Engineer: The target is a DUF3127 domain-containing protein from Oscillospiraceae: MKVIGFRKSSFKGDDGQTVSGVNLFLTEKCEKGEGQSCDRVYITDQRLTACGYTPKIGDEVKLEYNRYGKCSGVRLAKF

The starting nanobody, numbered sequentially along its chain, is: QVQLVETGGGLVQPGGSLRLSCTASGFTFDDSVMTWYRQAPGKQRELVAVINDDGTKTNYTDSVRGRFTISRDNTKNMVYLQMNSLKPEDTAVYYCNVEDSSSWGQGTQVTVSS

Backbone model:
């Protein structure tokens, strides 16, 4: 998926603490269809730090998900 | 309620090793990023190491990279910090924490002194 934008965000978490992170805006070809699909994916700052990813527009990335359906990692896709 | 208990600190000579443990409760442990921080007297708390939810990704502050190893056991709700080649500059109170949580344990004191 290609990063076409990102926005820093903060929320109140489940225990009332401030959770900070990034919304990634992503596109990719619509497989078996026409045009591109678009997604907004939220990932916390600590998860970005763990995977070593710094958001940059134009990056081609792969998203990783855990068994709870949460985006748990982002890595650069290699050619 | 998030509860974090750090253990394993102590007094050690330069070049020595310690293994810190963190017992965690009050949250879904295997859906959480865990982080070790440290705070020396008169300094701000700083990130030392981070581990993702399944333990497949880790990162470190540059001053500890190659010497410290973060790990986790999701069956025991524990996170660890193996500290090797300890230096006097590593002297601090060490804390574990979960994804920007405002809940902190008491920490565990690490003192590296000749």
């Amino acid at each position: 998926m290609k990063v076409i934008g990102f926005r820093k965000s903060s929320f109140k978490g489940d225990d009332g603490q401030t959770v900070s992170g990034v919304n990634l805006f992503l596109t990719e070809k619509c497989e078996k269809g026409e045009g591109q699909s678009c997604d907004r994916v939220y990932i916390t700052d600590q998860r970005l730090t763990a995977c070593g990813y710094t958001p940059k527009i134009g990056d081609e990335v792969k998203l990783e998900y855990n068994r709870y359906g949460k985006c748990s990692g982002v890595r650069l896709a290699k050619f | 309620q998030v509860q974090l208990v750090e253990t394993g600190g102590g007094l050690v000579q330069p070049g020595g090793s310690l293994r810190l443990s963190c017992t965690a409760s009050g949250f879904t442990f295997d859906d959480s990023v865990m982080t070790w921080y440290r705070q020396a007297p008169g300094k701000q708390r700083e990130l030392v190491a981070v581990i993702n939810d399944d333990g497949t990704k880790t990162n470190y502050t540059d001053s500890v990279r190659g010497r410290f190893t973060i790990s986790r056991d999701n069956t025991k709700n524990m996170v660890y910090l193996q500290m090797n080649s300890l230096k006097p500059e590593d002297t601090a109170v060490y804390y574990c924490n979960v994804e920007d949580s405002s809940s902190w344990g008491q920490g565990t004191q690490v003192t590296v002194s000749s």

Analyst: All structures and binding effects discussed here are computed, not measured.

Engineer: Binder V50, in CDR2, rests against target T49 and A50. How does binding shift, if at all, with V50T?

Analyst: It shifts downward in the prediction, and no reliable pose emerges. Threonine trades a methyl for a hydroxyl, which may suit this small nonpolar contact poorly.

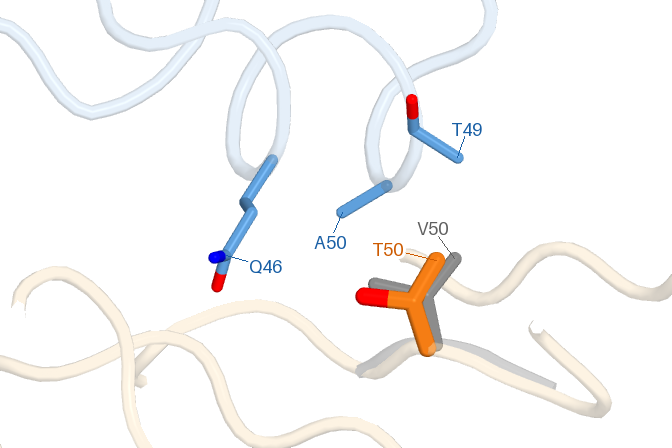
V50T beside target Q46, T49 and A50, with the old side chain gray, the new one orange and target residues blue. Throughout, dashed lines are the polar contacts of just the one model drawn; the description keeps to bonds found in a majority of the models.

Engineer: Binder E99, in CDR3, hydrogen-bonds to target T44 and forms a salt bridge with R47. Does a variant combining E99L with V50Q hold on more tightly?

Analyst: Seemingly not; its predicted grip loosens. Its placement is uncertain, but leucine cannot make either of glutamate's polar contacts. The glutamine could also be responsible.

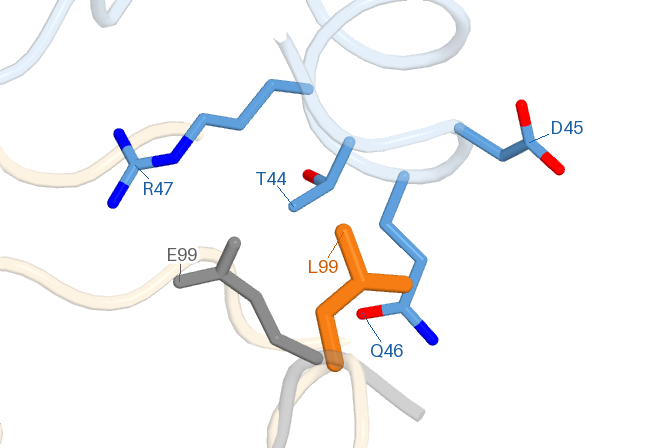
E99L overlaid on the earlier pose, with target T44, D45, Q46 and R47.

Engineer: Binder V33, in CDR1, sits against target Q46 and R47. With V33F, would the binder hold on more firmly?

Analyst: No, less firmly, by prediction. There is no dependable pose, though the ring may be too large for the space valine fills.

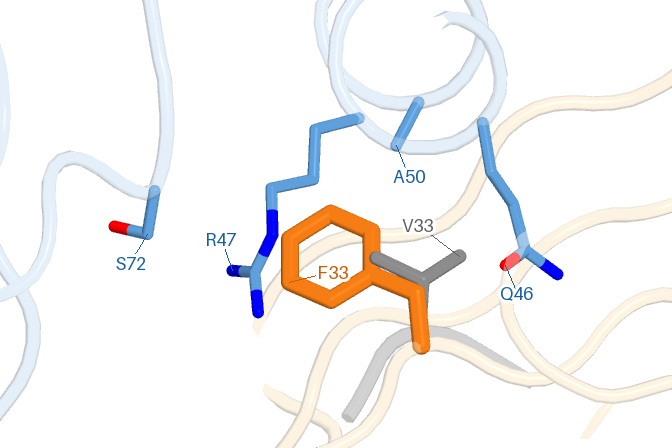
V33F with target Q46, R47, A50 and S72.

Engineer: Binder S102, in CDR3, grazes target Q17. Up, down or flat: binding after S102Y?

Analyst: Predicted to be about flat, so the baseline stays. Tyrosine lies against Q17, and binder E99 and D100 gain packing on target T44 and V19 respectively. Binder D31 loses its salt bridge to target R47, so gains and losses may cancel.

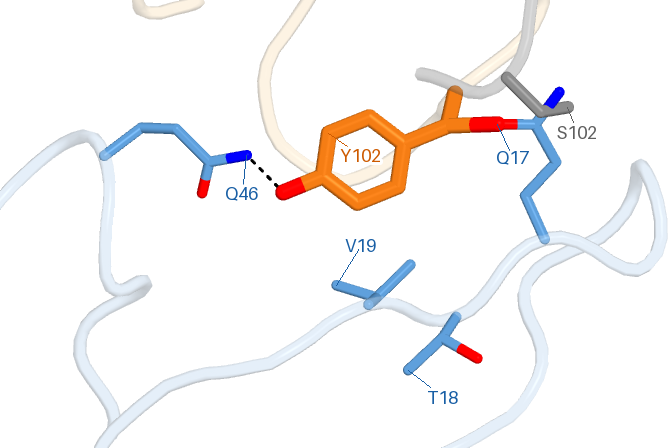
S102Y with target Q17, T18, V19 and Q46.

Engineer: Binder D54, in CDR2, has no lasting target contact. If the binder carried D54K, would binding get stronger?

Analyst: No, it is expected to weaken, with no clear pose. Direct contacts don't explain this, though added positive charge may be unwelcome near a site rich in arginine and lysine.

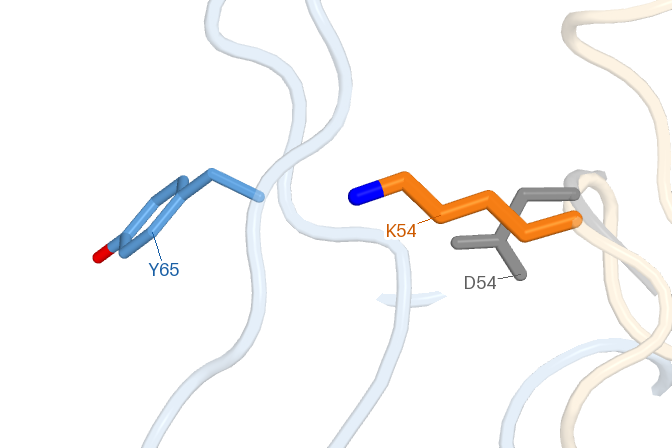
D54K with target Y65.

Engineer: Binder D30, in CDR1, forms a salt bridge with target R67 and both hydrogen-bonds to and leans on Y68. Is a variant with D30Y, plus S102N beside target Q17, stronger than the baseline?

Analyst: No, it is predicted to be weaker and cannot be placed reliably. Losing the charge pair with R67 is a plausible cause, but the two replacements aren't separated.

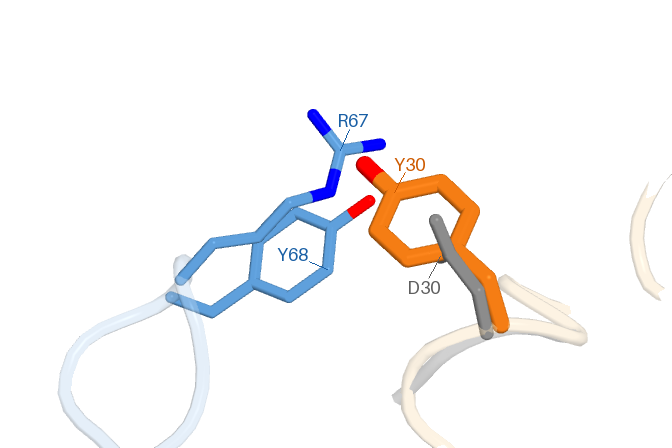
D30Y overlaid on the earlier pose, with target R67 and Y68.

Engineer: Back at binder V50, against target T49 and A50, how does binding shift with V50I?

Analyst: Predicted binding shifts downward, and the pose is unresolved. Isoleucine is nonpolar too, but larger, which suggests that size and shape matter here.

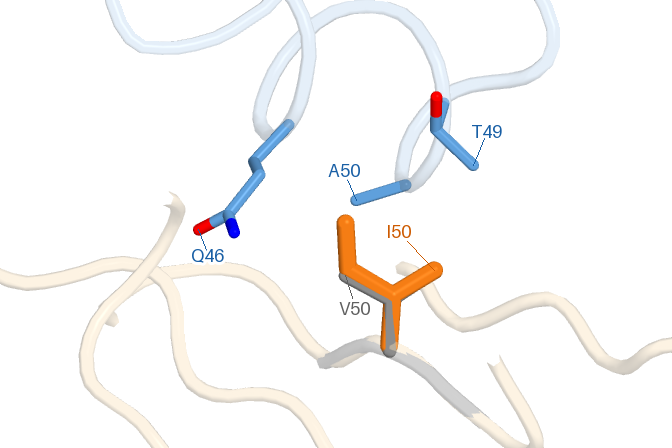
V50I overlaid on the earlier pose, with target Q46, T49 and A50.

Engineer: Binder K57, in CDR2, touches target C51 and forms a salt bridge with E64, while binder S102 brushes target Q17. Does the K57M and S102K variant hold on more tightly?

Analyst: Seemingly yes, as modelled, and both replacements enter the baseline. Methionine lies across target C51, E64, G73 and R75, so broader packing may outweigh the lost salt bridge. Binder K102 settles against Q17, although near the like charge of target K12. Neither replacement can be credited alone.

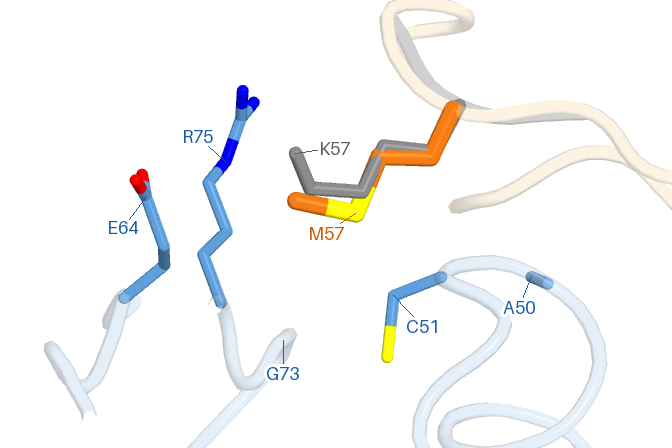
K57M with target A50, C51, E64, G73 and R75.

Engineer: Binder D31, in CDR1, has salt bridges to target R47 and K70, a backbone hydrogen bond to R47, a hydrogen bond to N66, and packing against Y68 and K70. Binder N59, in CDR2, hydrogen-bonds to target T49's backbone and touches A50. Would D31K with N59L hold more firmly?

Analyst: No, far less firmly in the prediction, with no trustworthy pose. Lysine probably repels R47 and K70, and leucine's side chain cannot hydrogen-bond. Either could contribute.

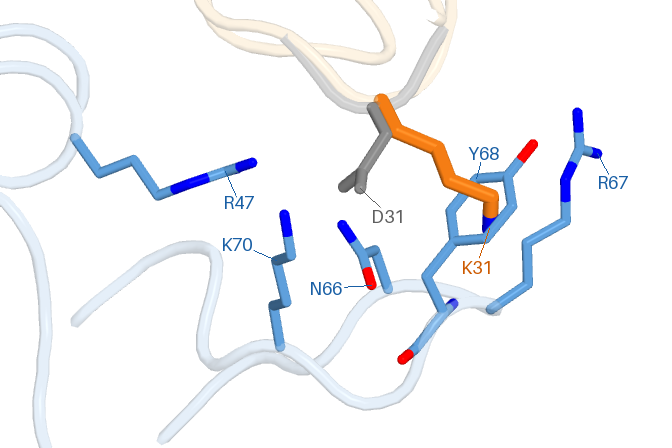
D31K overlaid on the earlier pose, with target R47, N66, R67, Y68 and K70.

Engineer: Take that same binder aspartate, paired with target R47 and K70. Up, down or flat after D31N alone?

Analyst: Up, as computed, and N31 joins the baseline. It keeps the backbone hydrogen bond to R47, the bond to target N66 and the packing against Y68, but loses both salt bridges. Hydrogen bonding and fit seem to matter more here than charge, perhaps because a neutral amide is easier to bury.

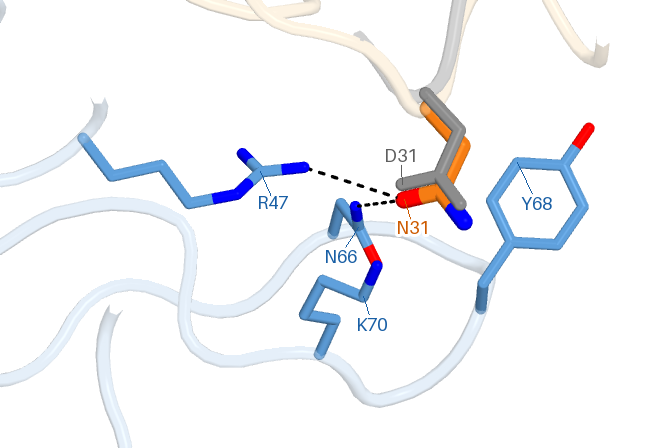
D31N with target R47, N66, Y68 and K70.

Engineer: In CDR1, binder D30 engages target R67 and Y68, while binder T35 just reaches target Q46. With D30N and T35R, would binding get stronger?

Analyst: No, it is predicted to weaken greatly, leaving no settled pose. Asparagine gives up the charge that pairs with R67, and arginine may crowd Q46. Their shares of the loss are unknown.

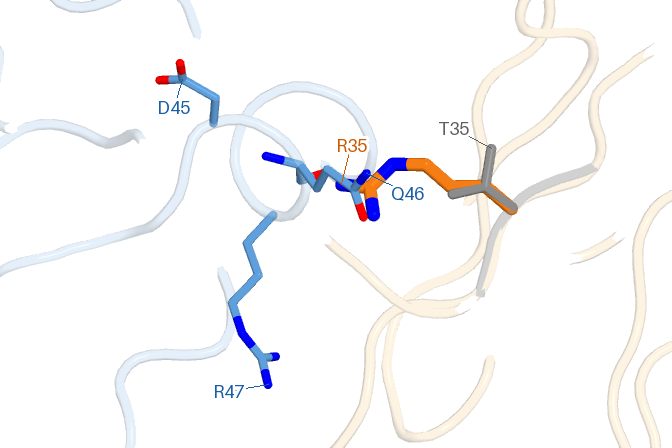
T35R overlaid on the earlier pose, with target D45, Q46 and R47.

Engineer: Binder S32, in CDR1, skims target R47, and binder V50 still rests on target T49 and A50. Is the S32Y and V50P variant stronger than the baseline?

Analyst: Yes, stronger by prediction, and both carry forward. Proline keeps valine's contacts, while tyrosine only brushes target R47 and K70. Binder N31's backbone hydrogen bond moves from R47 to K70, binder N52 bonds to target S72's backbone, and binder D53 rests against S72. Binder M57 loses its packing with target E64, and binder K102 a hydrogen bond to target G16's backbone. The gain may come from the loops reseating, through either replacement or both.

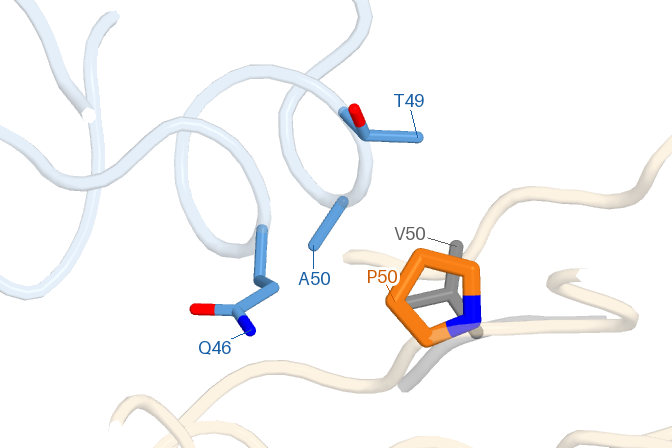
V50P with target Q46, T49 and A50.

Engineer: Binder D100, in CDR3, now makes only glancing contact with target Q17, V19, T44 and Q46. How does binding shift with D100S?

Analyst: It shifts upward in the prediction, making this the baseline. Serine nestles against V19, whose nonpolar side chain probably tolerates a small neutral neighbour better than a carboxylate.

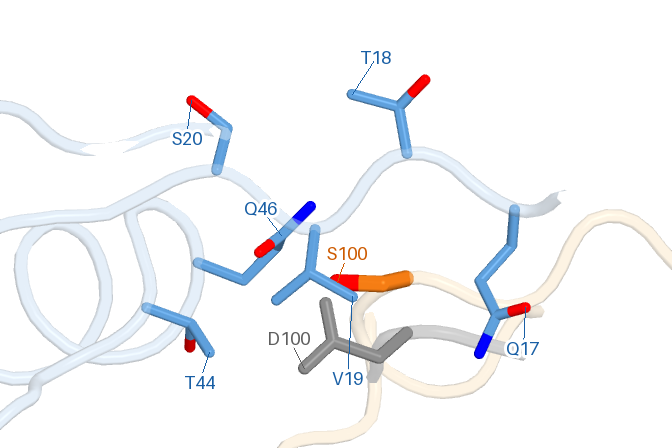
D100S with target Q17, T18, V19, S20, T44 and Q46.

Engineer: With binder S100 resting on target V19, does the S100G variant hold on more tightly?

Analyst: Seemingly not; its modelled grip loosens sharply. Glycine merely skims target D15, Q17, V19 and Q46. Removing the side chain probably costs packing and may make the loop too flexible.

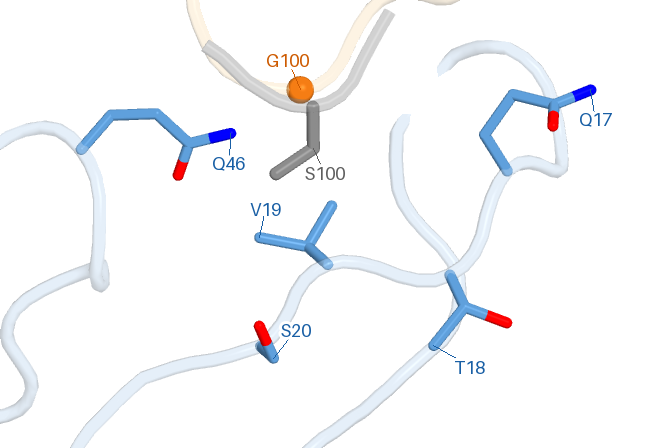
S100G with target Q17, T18, V19, S20 and Q46.

Engineer: In CDR2, binder I51 grazes target A50. Binder D53 forms a salt bridge with target R47, hydrogen-bonds to N66 and touches S72. Would I51Y with D53E hold more firmly?

Analyst: No, far less firmly, as computed, and without a reliable pose. Glutamate keeps the charge but may overreach aspartate's partners, or tyrosine may distort the loop.

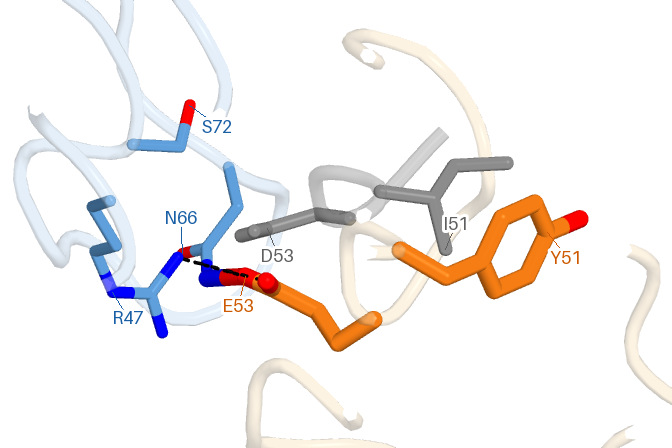
D53E and I51Y with target R47, N66 and S72.

Engineer: Binder Y32 only brushes target R47 and K70. Up, down or flat after Y32G?

Analyst: Down, in the prediction. Glycine still grazes R47, so the contacts explain little. It may leave CDR1 less well supported.

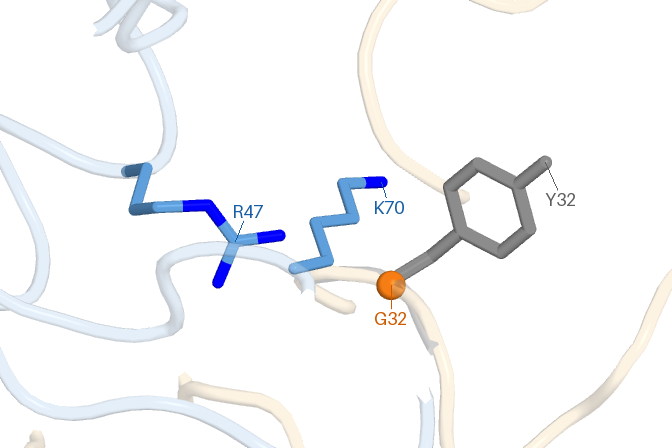
Y32G with target R47 and K70.

Engineer: Binder D30 holds target R67 and Y68, and binder V33 lies against target Q46 and R47. With D30Q and V33E, would binding get stronger?

Analyst: No, it is expected to weaken greatly, and the placement is unclear. Glutamine cannot form the salt bridge, while glutamate may fit valine's space poorly despite the nearby R47. Either might be the cause.

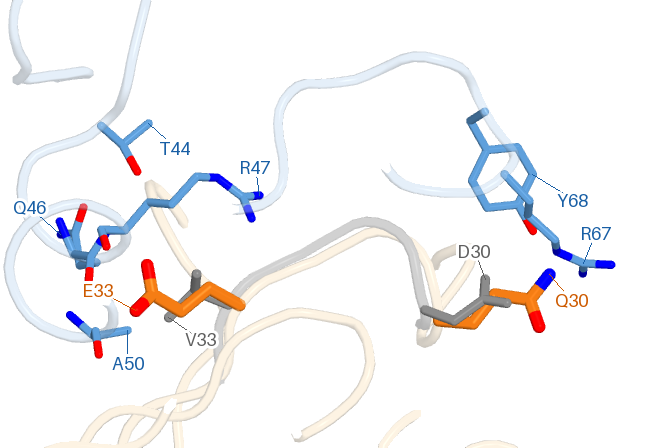
V33E and D30Q overlaid on the earlier pose, with target T44, Q46, R47, A50, R67 and Y68.

Engineer: Binder N52, in CDR2, hydrogen-bonds to target S72's backbone. Is the N52Q variant stronger than the baseline?

Analyst: No, much weaker by prediction, with no convincing pose. The amide remains, but an extra methylene probably pushes it out of position.

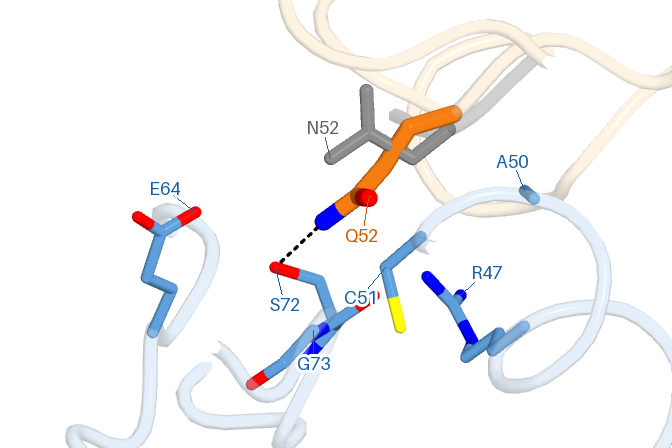
N52Q with target R47, A50, C51, E64, S72 and G73.

Engineer: How does binding shift with D30L alone, replacing the binder's partner for target R67 and Y68?

Analyst: Predicted binding shifts steeply downward, and no pose is dependable. Leucine offers neither the salt bridge nor a side-chain hydrogen bond, suggesting that nonpolar contact cannot substitute for them.

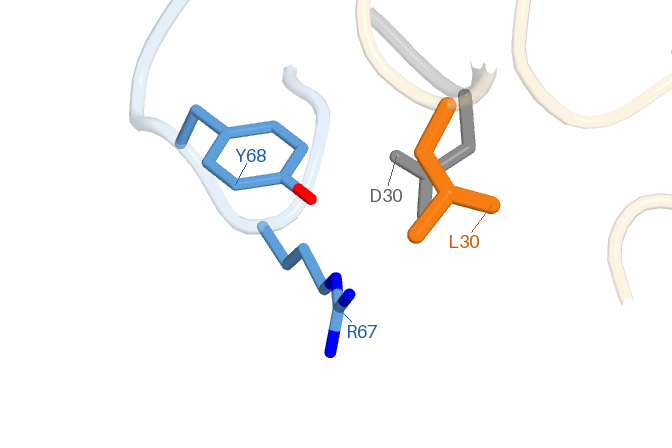
D30L overlaid on the earlier pose, with target R67 and Y68.

Engineer: Which design comes out best overall?

Analyst: The one carrying D31N, S32Y, V50P, K57M, D100S and S102K. It is predicted to bind far better than the start, with moderate confidence in its modelled interface. Its sequence is: QVQLVETGGGLVQPGGSLRLSCTASGFTFDNYVMTWYRQAPGKQRELVAPINDDGTMTNYTDSVRGRFTISRDNTKNMVYLQMNSLKPEDTAVYYCNVESSKSWGQGTQVTVSS

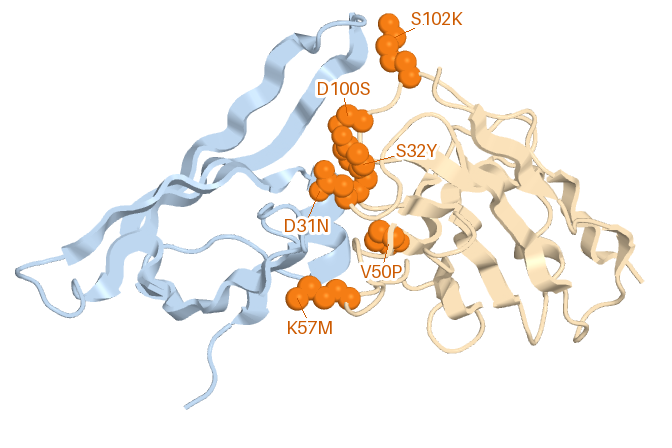
The final complex, with the target pale blue, the binder pale orange and side chains that differ from the start as orange spheres.

Engineer: What does this target want from a binder?

Analyst: The predictions favor acids at particular binder positions: D30 facing target R67, D53 facing R47, and E99 facing R47 and K70. Every variant replacing one of them fares worse, though only D30 is replaced alone. At binder position 31 they favor neutral asparagine, which hydrogen-bonds to target N66 and joins binder T28 and D30 against target Y68. Short amides at binder 52 and 59 reach the target's backbone at S72 and T49.

For packing, they favor compact binder residues: valine at 33, serine at 100 against target V19, and proline at 50, as seen together with tyrosine at 32. Methionine at 57, which arrives with lysine at 102, covers target C51, G73 and R75.

They disfavor extra bulk at binder 33, 50 and 52, glycine at 32 and 100, and lysine at 54, with less certain warnings against positive charge at 31 and 35.